# Substitutions in a minibinder against a DUF6378 domain-containing protein

A tryptophan, set among leucine, methionine and phenylalanine side chains, marks the largely helical binding site on the target, a DUF6378 domain-containing protein. The binder is an 80-residue minibinder. All structures and binding changes described here are computed, and none has been checked by measurement.

Target sequence: MAEHEREQVLREAITLIVGDRNIDYGDPYEDFSLTADLWHSYLTRITERRGNLVIEPHDVAIMMALLKVSRLSWTPNKKDHWVDIAGYIGCGWDCVTRDNPSTARSTNESIPK

Starting binder sequence: ELIFRINVNSSNPMIQDAALEMAEVLVEIFGGKDYEVEAYLYDDDDDDDDDDKYLELIMTRNGNTARIIIILKNDDDDDQ

The two are predicted to dock like this:
Amino acid sequence: MAEHEREQVLREAITLIVGDRNIDYGDPYEDFSLTADLWHSYLTRITERRGNLVIEPHDVAIMMALLKVSRLSWTPNKKDHWVDIAGYIGCGWDCVTRDNPSTARSTNESIPK
Amino acid sequence: ELIFRINVNSSNPMIQDAALEMAEVLVEIFGGKDYEVEAYLYDDDDDDDDDDKYLELIMTRNGNTARIIIILKNDDDDDQ
């Protein structure tokens, strides 16, 4: 598959996941429409930039933080959402730095795995 | 058929738990879009050197099939 064709297939898959149905969710805790939009945008950008359908550990952390941002759009006074976002962002940075070969050699021996 | 791979290559339990929560949310999103969703967790403990786990989501709608594979492959070996 040509790289351009692969990129188009990736966009179609992401659209199937997040994008082609108008659903009126009446329950805020079960309304994932904003989460789906946020995840679609993030996944589209990273797959375009990387040229593959691989989600890395730091991407998981970022996507979960985006889920909590979506929750804040409904309940901005819920402290747990704010705390969770900070935790995911910190965890994501740990994933990025531990995946660096130079950093991994220097920190891997001194920090629990 | 489209295959999406999520590589959770981290011993951090928060990331592993996050990947499972993300899979649950994906099941809810697809179910709300009228996809038929099947989820399978594979936990292969037969091998003595690792604890390979992966979650497979198979989503079908009107003859279209997409598959998402979440690889939870790193139980970093705890210090023996």

Each step modifies the best design so far and is compared with it. Only improvements are carried forward.

## Step 1: R5M

The binder's Arg5, in strand 1, forms backbone hydrogen bonds with target Leu53 and Ile55. The R5M variant is predicted to bind on par with the starting design. Methionine keeps these bonds, which need no particular side chain, although binder Tyr35 loses its hydrogen bond to target Leu16.

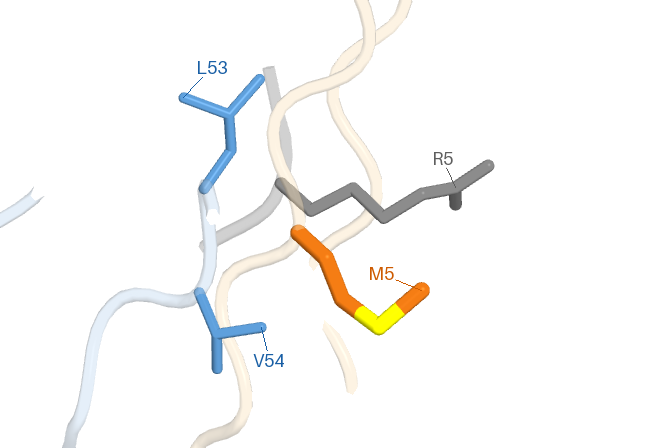
R5M near target Leu53 and Val54, with the old side chain gray, the new one orange and target residues blue. Here and below, any dashes link polar atoms that lie close in one sampled model; the text follows the consensus of the predictions, so the two can differ.

## Step 2: D76E

Binder loop residue Asp76 has no steady target contact. If the binder is given D76E, it is expected to bind no differently. Glutamate retains the charge and also stays clear of the target; the Tyr35 bond is again lost.

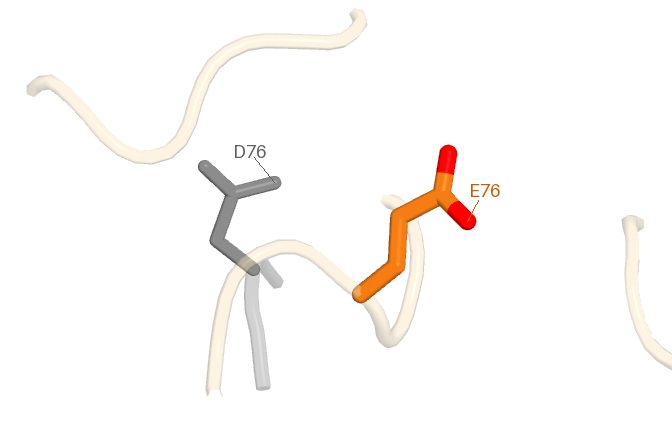
D76E, with the old binder overlaid on the new pose and no target residue nearby.

## Step 3: I6M/I15L/K33E

Binder Ile6 rests on target Ile55, and Ile15, in helix 1, on target Pro57, Ala61, Cys91 and Cys95. Binder Lys33 hydrogen-bonds to the backbone of target Val18. Under I6M/I15L/K33E, predicted binding is worse. The variant cannot be placed reliably, leaving its contacts and the responsible substitution unknown.

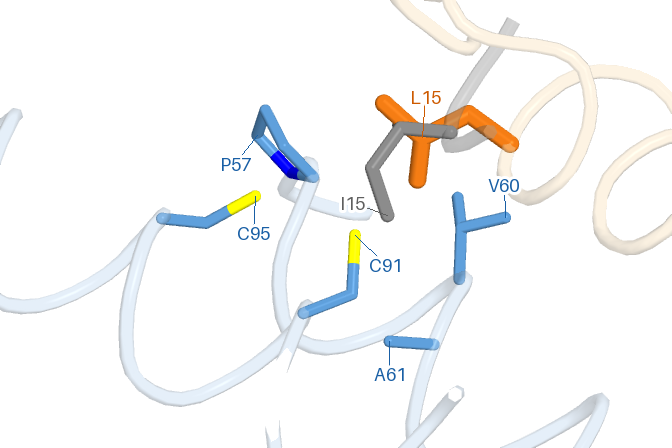
I15L, overlaid on the earlier pose, with target Pro57, Val60, Ala61, Cys91 and Cys95.

## Step 4: G32M

Gly32, in the binder's helix 1, makes no lasting contact. The G32M variant is predicted to match the best design so far in binding. Methionine reaches target Tyr29 and Phe32, but this extra packing brings no evident benefit.

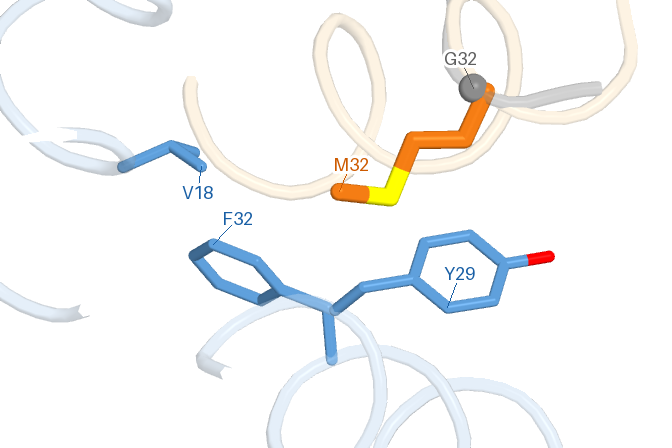
G32M, with the old binder overlaid, near target Val18, Tyr29 and Phe32.

## Step 5: E28V

The binder's Glu28 lies against target Phe32. Given E28V, the binder is expected to bind better, and the substitution is kept. Valine touches both Phe32 and Ile23 of the target, plausibly suiting these nonpolar neighbours. However, the pose shifts and contacts with target Ala13, Ile14 and Ile17 are lost elsewhere, so the cause may not be local.

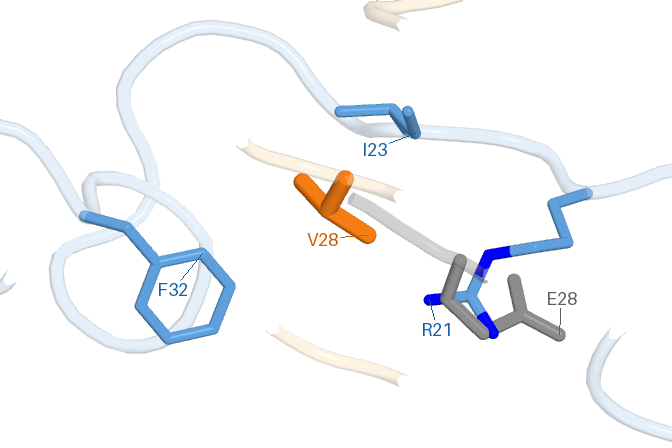
E28V, with the old binder overlaid, near target Arg21, Ile23 and Phe32.

## Step 6: K53E

Binder Lys53, in strand 3, only grazes target Glu3. Under K53E, modelled binding is better, and the substitution is carried forward. Glutamate forms a salt bridge with target Arg6, so the charge reversal probably turns an unfavourable neighbour into a partner. Binder Val27 and Leu41 also gain packing on target Arg21 and Leu10, respectively.

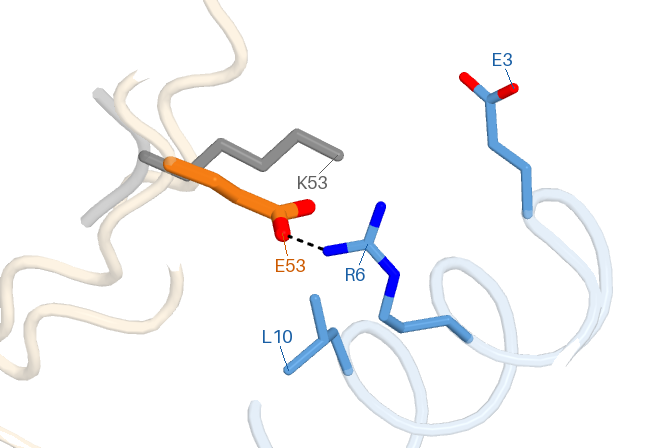
K53E with target Glu3, Arg6 and Leu10.

## Step 7: L57Y

Leu57, also in the binder's strand 3, contacts target Ile17. The L57Y variant is predicted to bind more weakly than the best design so far. Tyrosine finds no steady partner, and the binder loses the Arg6 salt bridge and contacts with target Ile14 and Val18. The hydroxyl-bearing ring may fit this nonpolar patch poorly.

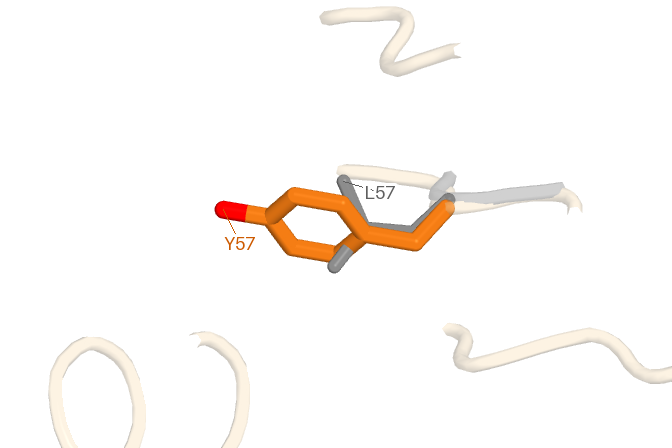
L57Y, with the old binder overlaid and no target residue close enough to draw.

## Step 8: N7R/M22I/E53D

Binder Asn7 hydrogen-bonds to target Ile55 and Glu56, Met22 packs against target Trp39, Ile55, Val60, Met63 and Met64, and Glu53 pairs with target Arg6. With these substitutions, the binder is expected to bind no differently. Arginine keeps the backbone bond to Ile55, isoleucine retains most of the packing and aspartate preserves the salt bridge, which may explain the tolerance.

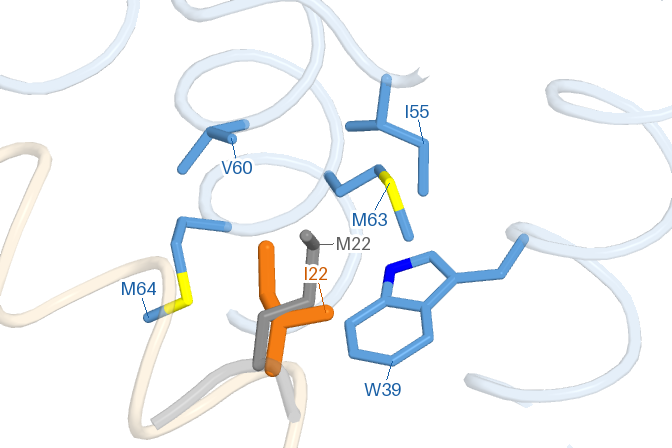
M22I with target Trp39, Ile55, Val60, Met63 and Met64.

## Step 9: N7D/I15E/E24M

Binder Asn7 bonds to target Ile55 and Glu56, Ile15 covers target Pro57, Cys91 and Cys95, and Glu24 touches target Ile17. Under N7D/I15E/E24M, predicted binding is far worse, and no dependable pose emerges. Burying a charge at position 15 or placing an acid beside Glu56 could be costly, but neither is tested alone.

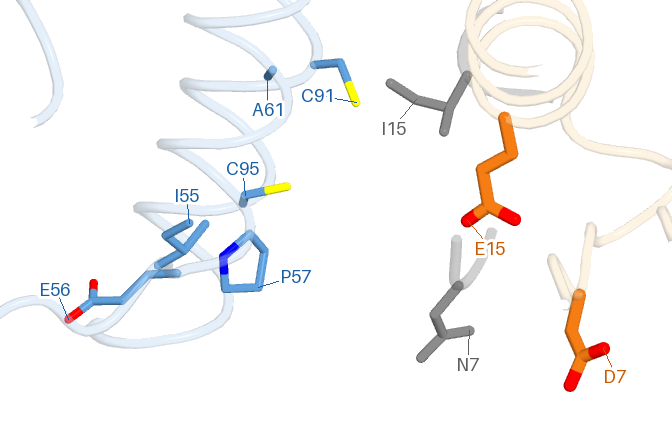
I15E and N7D with target Ile55, Glu56, Pro57, Ala61, Cys91 and Cys95.

## Step 10: V37I

The binder's Val37, in strand 2, sits against target Val18. The V37I variant is predicted to show weaker binding. Isoleucine holds no steady contact, and the Arg6 salt bridge and packing on target Ile14 and Ile17 are lost. Even an extra methyl group may unsettle the sheet's fit.

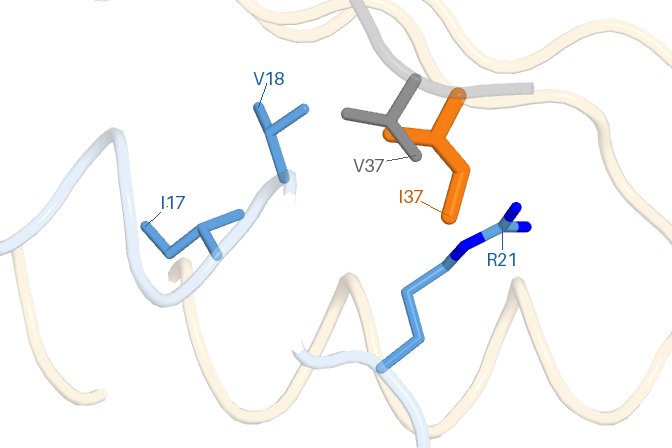
V37I with target Ile17, Val18 and Arg21.

## Step 11: V8A/M22V/E24I

Binder Val8 brushes target Val60, Met22 occupies the patch around target Trp39, and Glu24 touches target Ile17. Given V8A/M22V/E24I, the binder is expected to bind better, and all three are retained. Ala8 has no steady contact, Val22 still reaches target Trp39, Met63 and Met64, and Ile24 offers Ile17 a nonpolar partner. That better match may help, but the contributions cannot be separated.

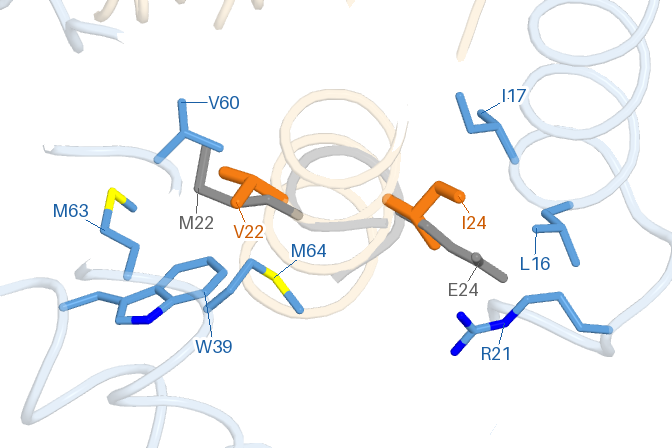
M22V and E24I with target Leu16, Ile17, Arg21, Trp39, Val60, Met63 and Met64.

## Step 12: I3Q/R5D/L57F

Binder Ile3 skims target Leu53, Arg5 contacts target Val54 and the Ile55 backbone, and Leu57 meets target Ile17. Under these substitutions, computed binding is essentially unaffected. Gln3 and Asp5 preserve the old contacts, while Phe57 packs against target Ile14 instead. In this background, a ring without a hydroxyl appears acceptable at position 57.

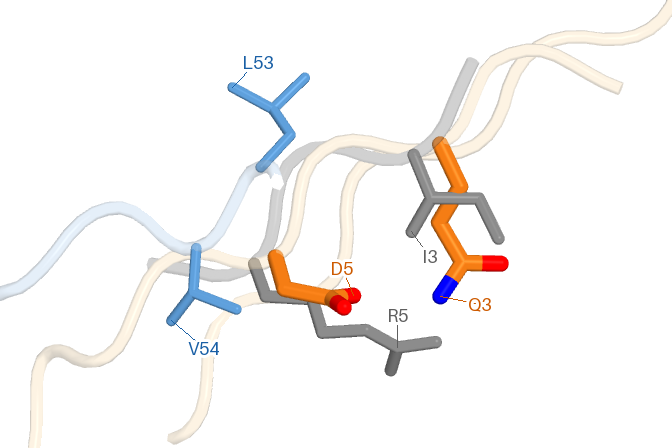
R5D and I3Q with target Leu53 and Val54.

## Step 13: D34G

Binder loop residue Asp34 does not engage the target steadily. The D34G variant is predicted to bind on par with the best design so far. The pose shifts, but glycine likewise has no target partner.

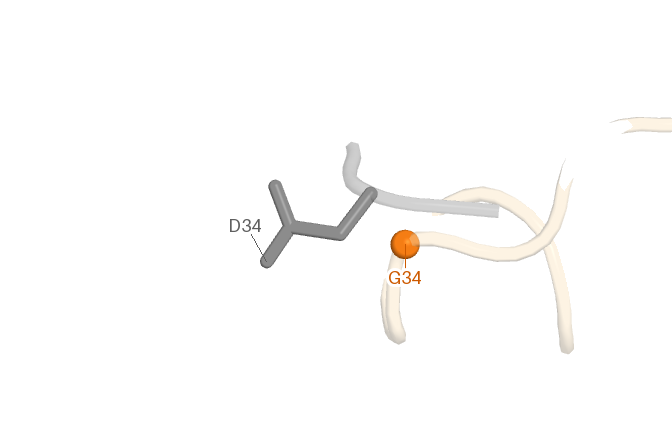
D34G, with no target residue in range.

## Step 14: L2I

The binder's Leu2 makes marginal contact with target Leu53. Given L2I, the binder is expected to bind no differently. Isoleucine loses this apparently dispensable contact, and binder Asp45 approaches the like-charged target Glu3 without evident cost.

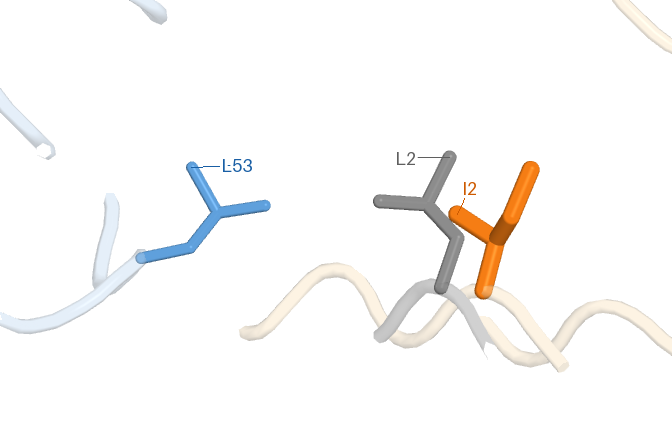
L2I with target Leu53.

## Step 15: V28E/G31K/T65I

Binder Val28 touches target Ile23 and Phe32, whereas Gly31 (helix 1) and Thr65 (strand 4) lack steady contacts. Under V28E/G31K/T65I, predicted binding is better, and the set is kept, with V28E reversing step 5. Glu28 lies against target Arg21 and Phe32, Lys31 hydrogen-bonds to the backbone of target Ile17 and Gly19, and Ile65 stays off the interface. Lysine may cap the exposed carbonyls at the end of that target helix, although its effect is not isolated.

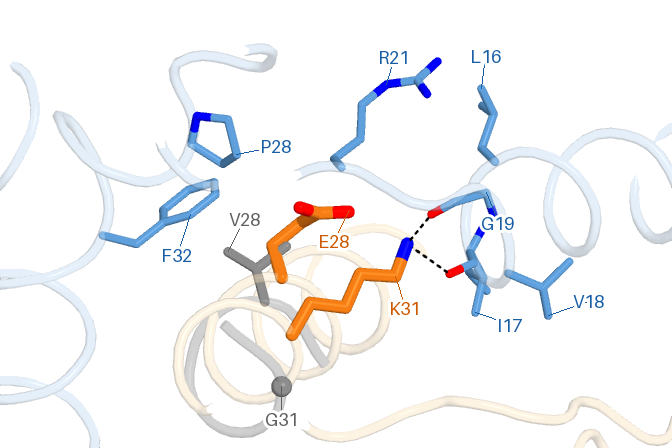
V28E and G31K with target Leu16, Ile17, Val18, Gly19, Arg21, Pro28 and Phe32.

## Step 16: I15Y

Binder Ile15 nestles among target Pro57, Cys91 and Cys95. The I15Y variant is predicted to show far weaker binding. Tyrosine hydrogen-bonds to target Asp94, but the pose shifts: binder residues 7, 10 and 15 leave Pro57, and binder Asn12 loses its own bond to Asp94. The ring is probably too large for this pocket.

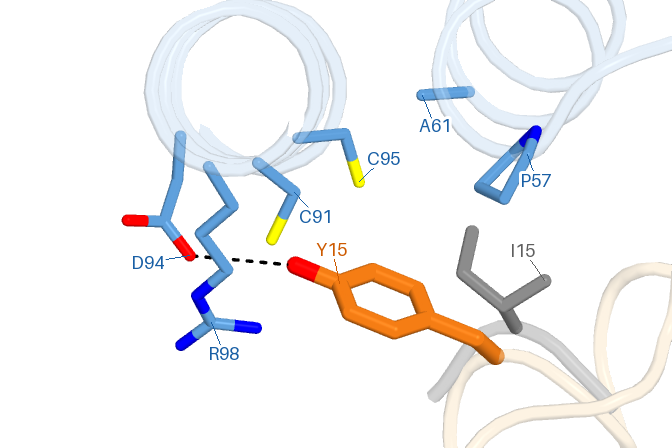
I15Y with target Pro57, Ala61, Cys91, Asp94, Cys95 and Arg98.

## Step 17: N7M/I15Y/E38F

Binder Asn7 engages target Ile55, Glu56 and Pro57, Ile15 occupies the adjacent pocket, and Glu38 has no steady contact. With these substitutions, the binder is expected to bind far worse. Met7 loses the Glu56 hydrogen bond, and Phe38 just reaches target Val18. Tyr15 bonds to the backbone of target Cys91 and Gly92, while binder Asn12 loses its contacts. Step 16 suggests that tyrosine could account for the decline.

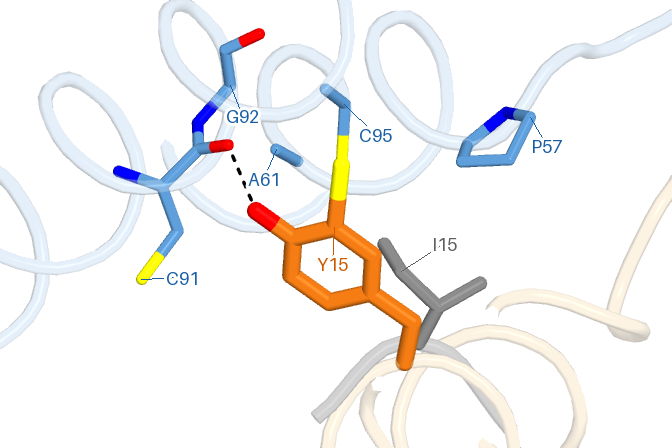
I15Y with target Pro57, Ala61, Cys91, Gly92 and Cys95.

## Step 18: M14F/I29V/E53Y

Binder Met14 packs against target Tyr88 and Cys91, Ile29 against target Phe32 and Ala36, and Glu53 pairs with target Arg6. Under M14F/I29V/E53Y, modelled binding is worse. Phe14 only grazes Cys91, Val29 loses Phe32, and the uncharged Tyr53 cannot form the salt bridge. Any of these losses could contribute.

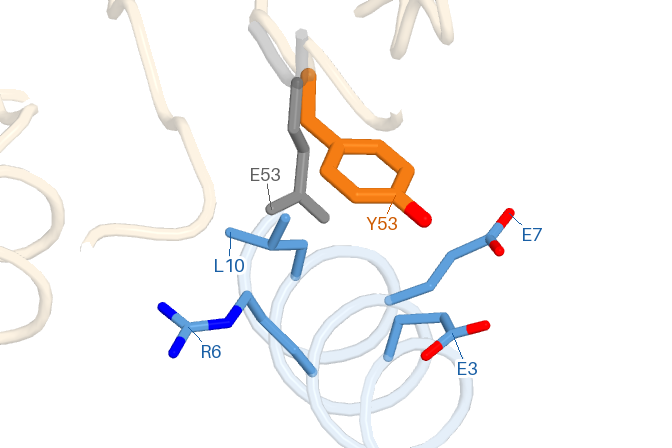
E53Y with target Glu3, Arg6, Glu7 and Leu10.

## Step 19: I3T

The binder's Ile3 lightly touches target Leu53. The I3T variant is predicted to bind as well as the best design so far. Threonine makes the same marginal contact, consistent with a peripheral position.

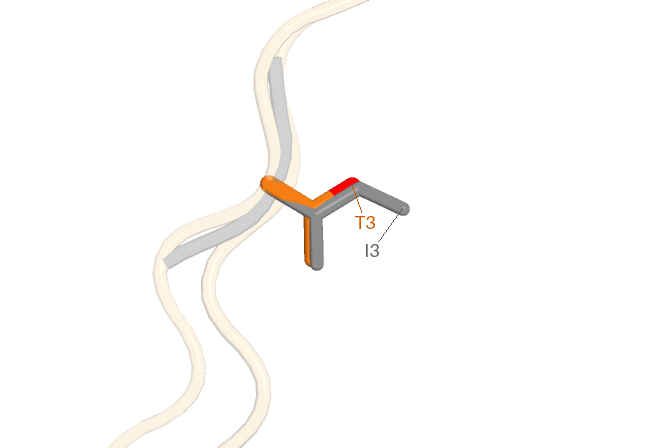
I3T, with no target residue close enough to draw.

## Final design and requirements of the site

The best design overall comes from step 15 and carries V8A/M22V/E24I/G31K/K53E/T65I relative to the start. It is predicted to bind far better than the starting design, with a confidently modelled interface.

Final binder sequence: ELIFRINANSSNPMIQDAALEVAIVLVEIFKGKDYEVEAYLYDDDDDDDDDDEYLELIMTRNGNIARIIIILKNDDDDDQ

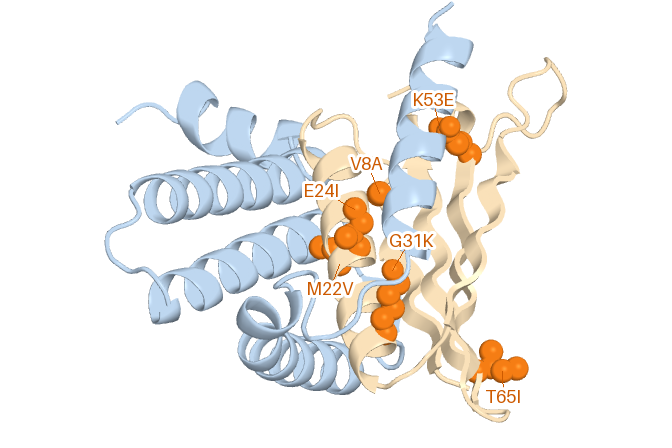
The final complex, with the target pale blue, the binder pale orange and side chains that differ from the start as orange spheres.

The predictions favor a binder whose helix 1 presents aliphatic side chains: positions 22, 25 and 26 around target Trp39, Ile29 against target Phe32 and Ala36, Met14 against target Tyr88, and Ile15 among target Pro57, Cys91 and Cys95. Binder Ile24 and Leu57 cover target Ile17, while binder residues 5 and 7 pair through their backbones with target Ile55, tolerating varied side chains at position 5.

Among polar contacts, the clearest predicted preference is for an acid at binder position 53, facing target Arg6. Lys31, bonding to the target backbone, belongs to a favored combination, and position 28 can hold valine or glutamate depending on context.

The predictions disfavor tyrosine at binder positions 15 and 57 and isoleucine at 37, and every variant replacing Ile15 fares worse. The substitutions tried at binder positions 2, 3, 32, 34 and 76 offer no predicted gain.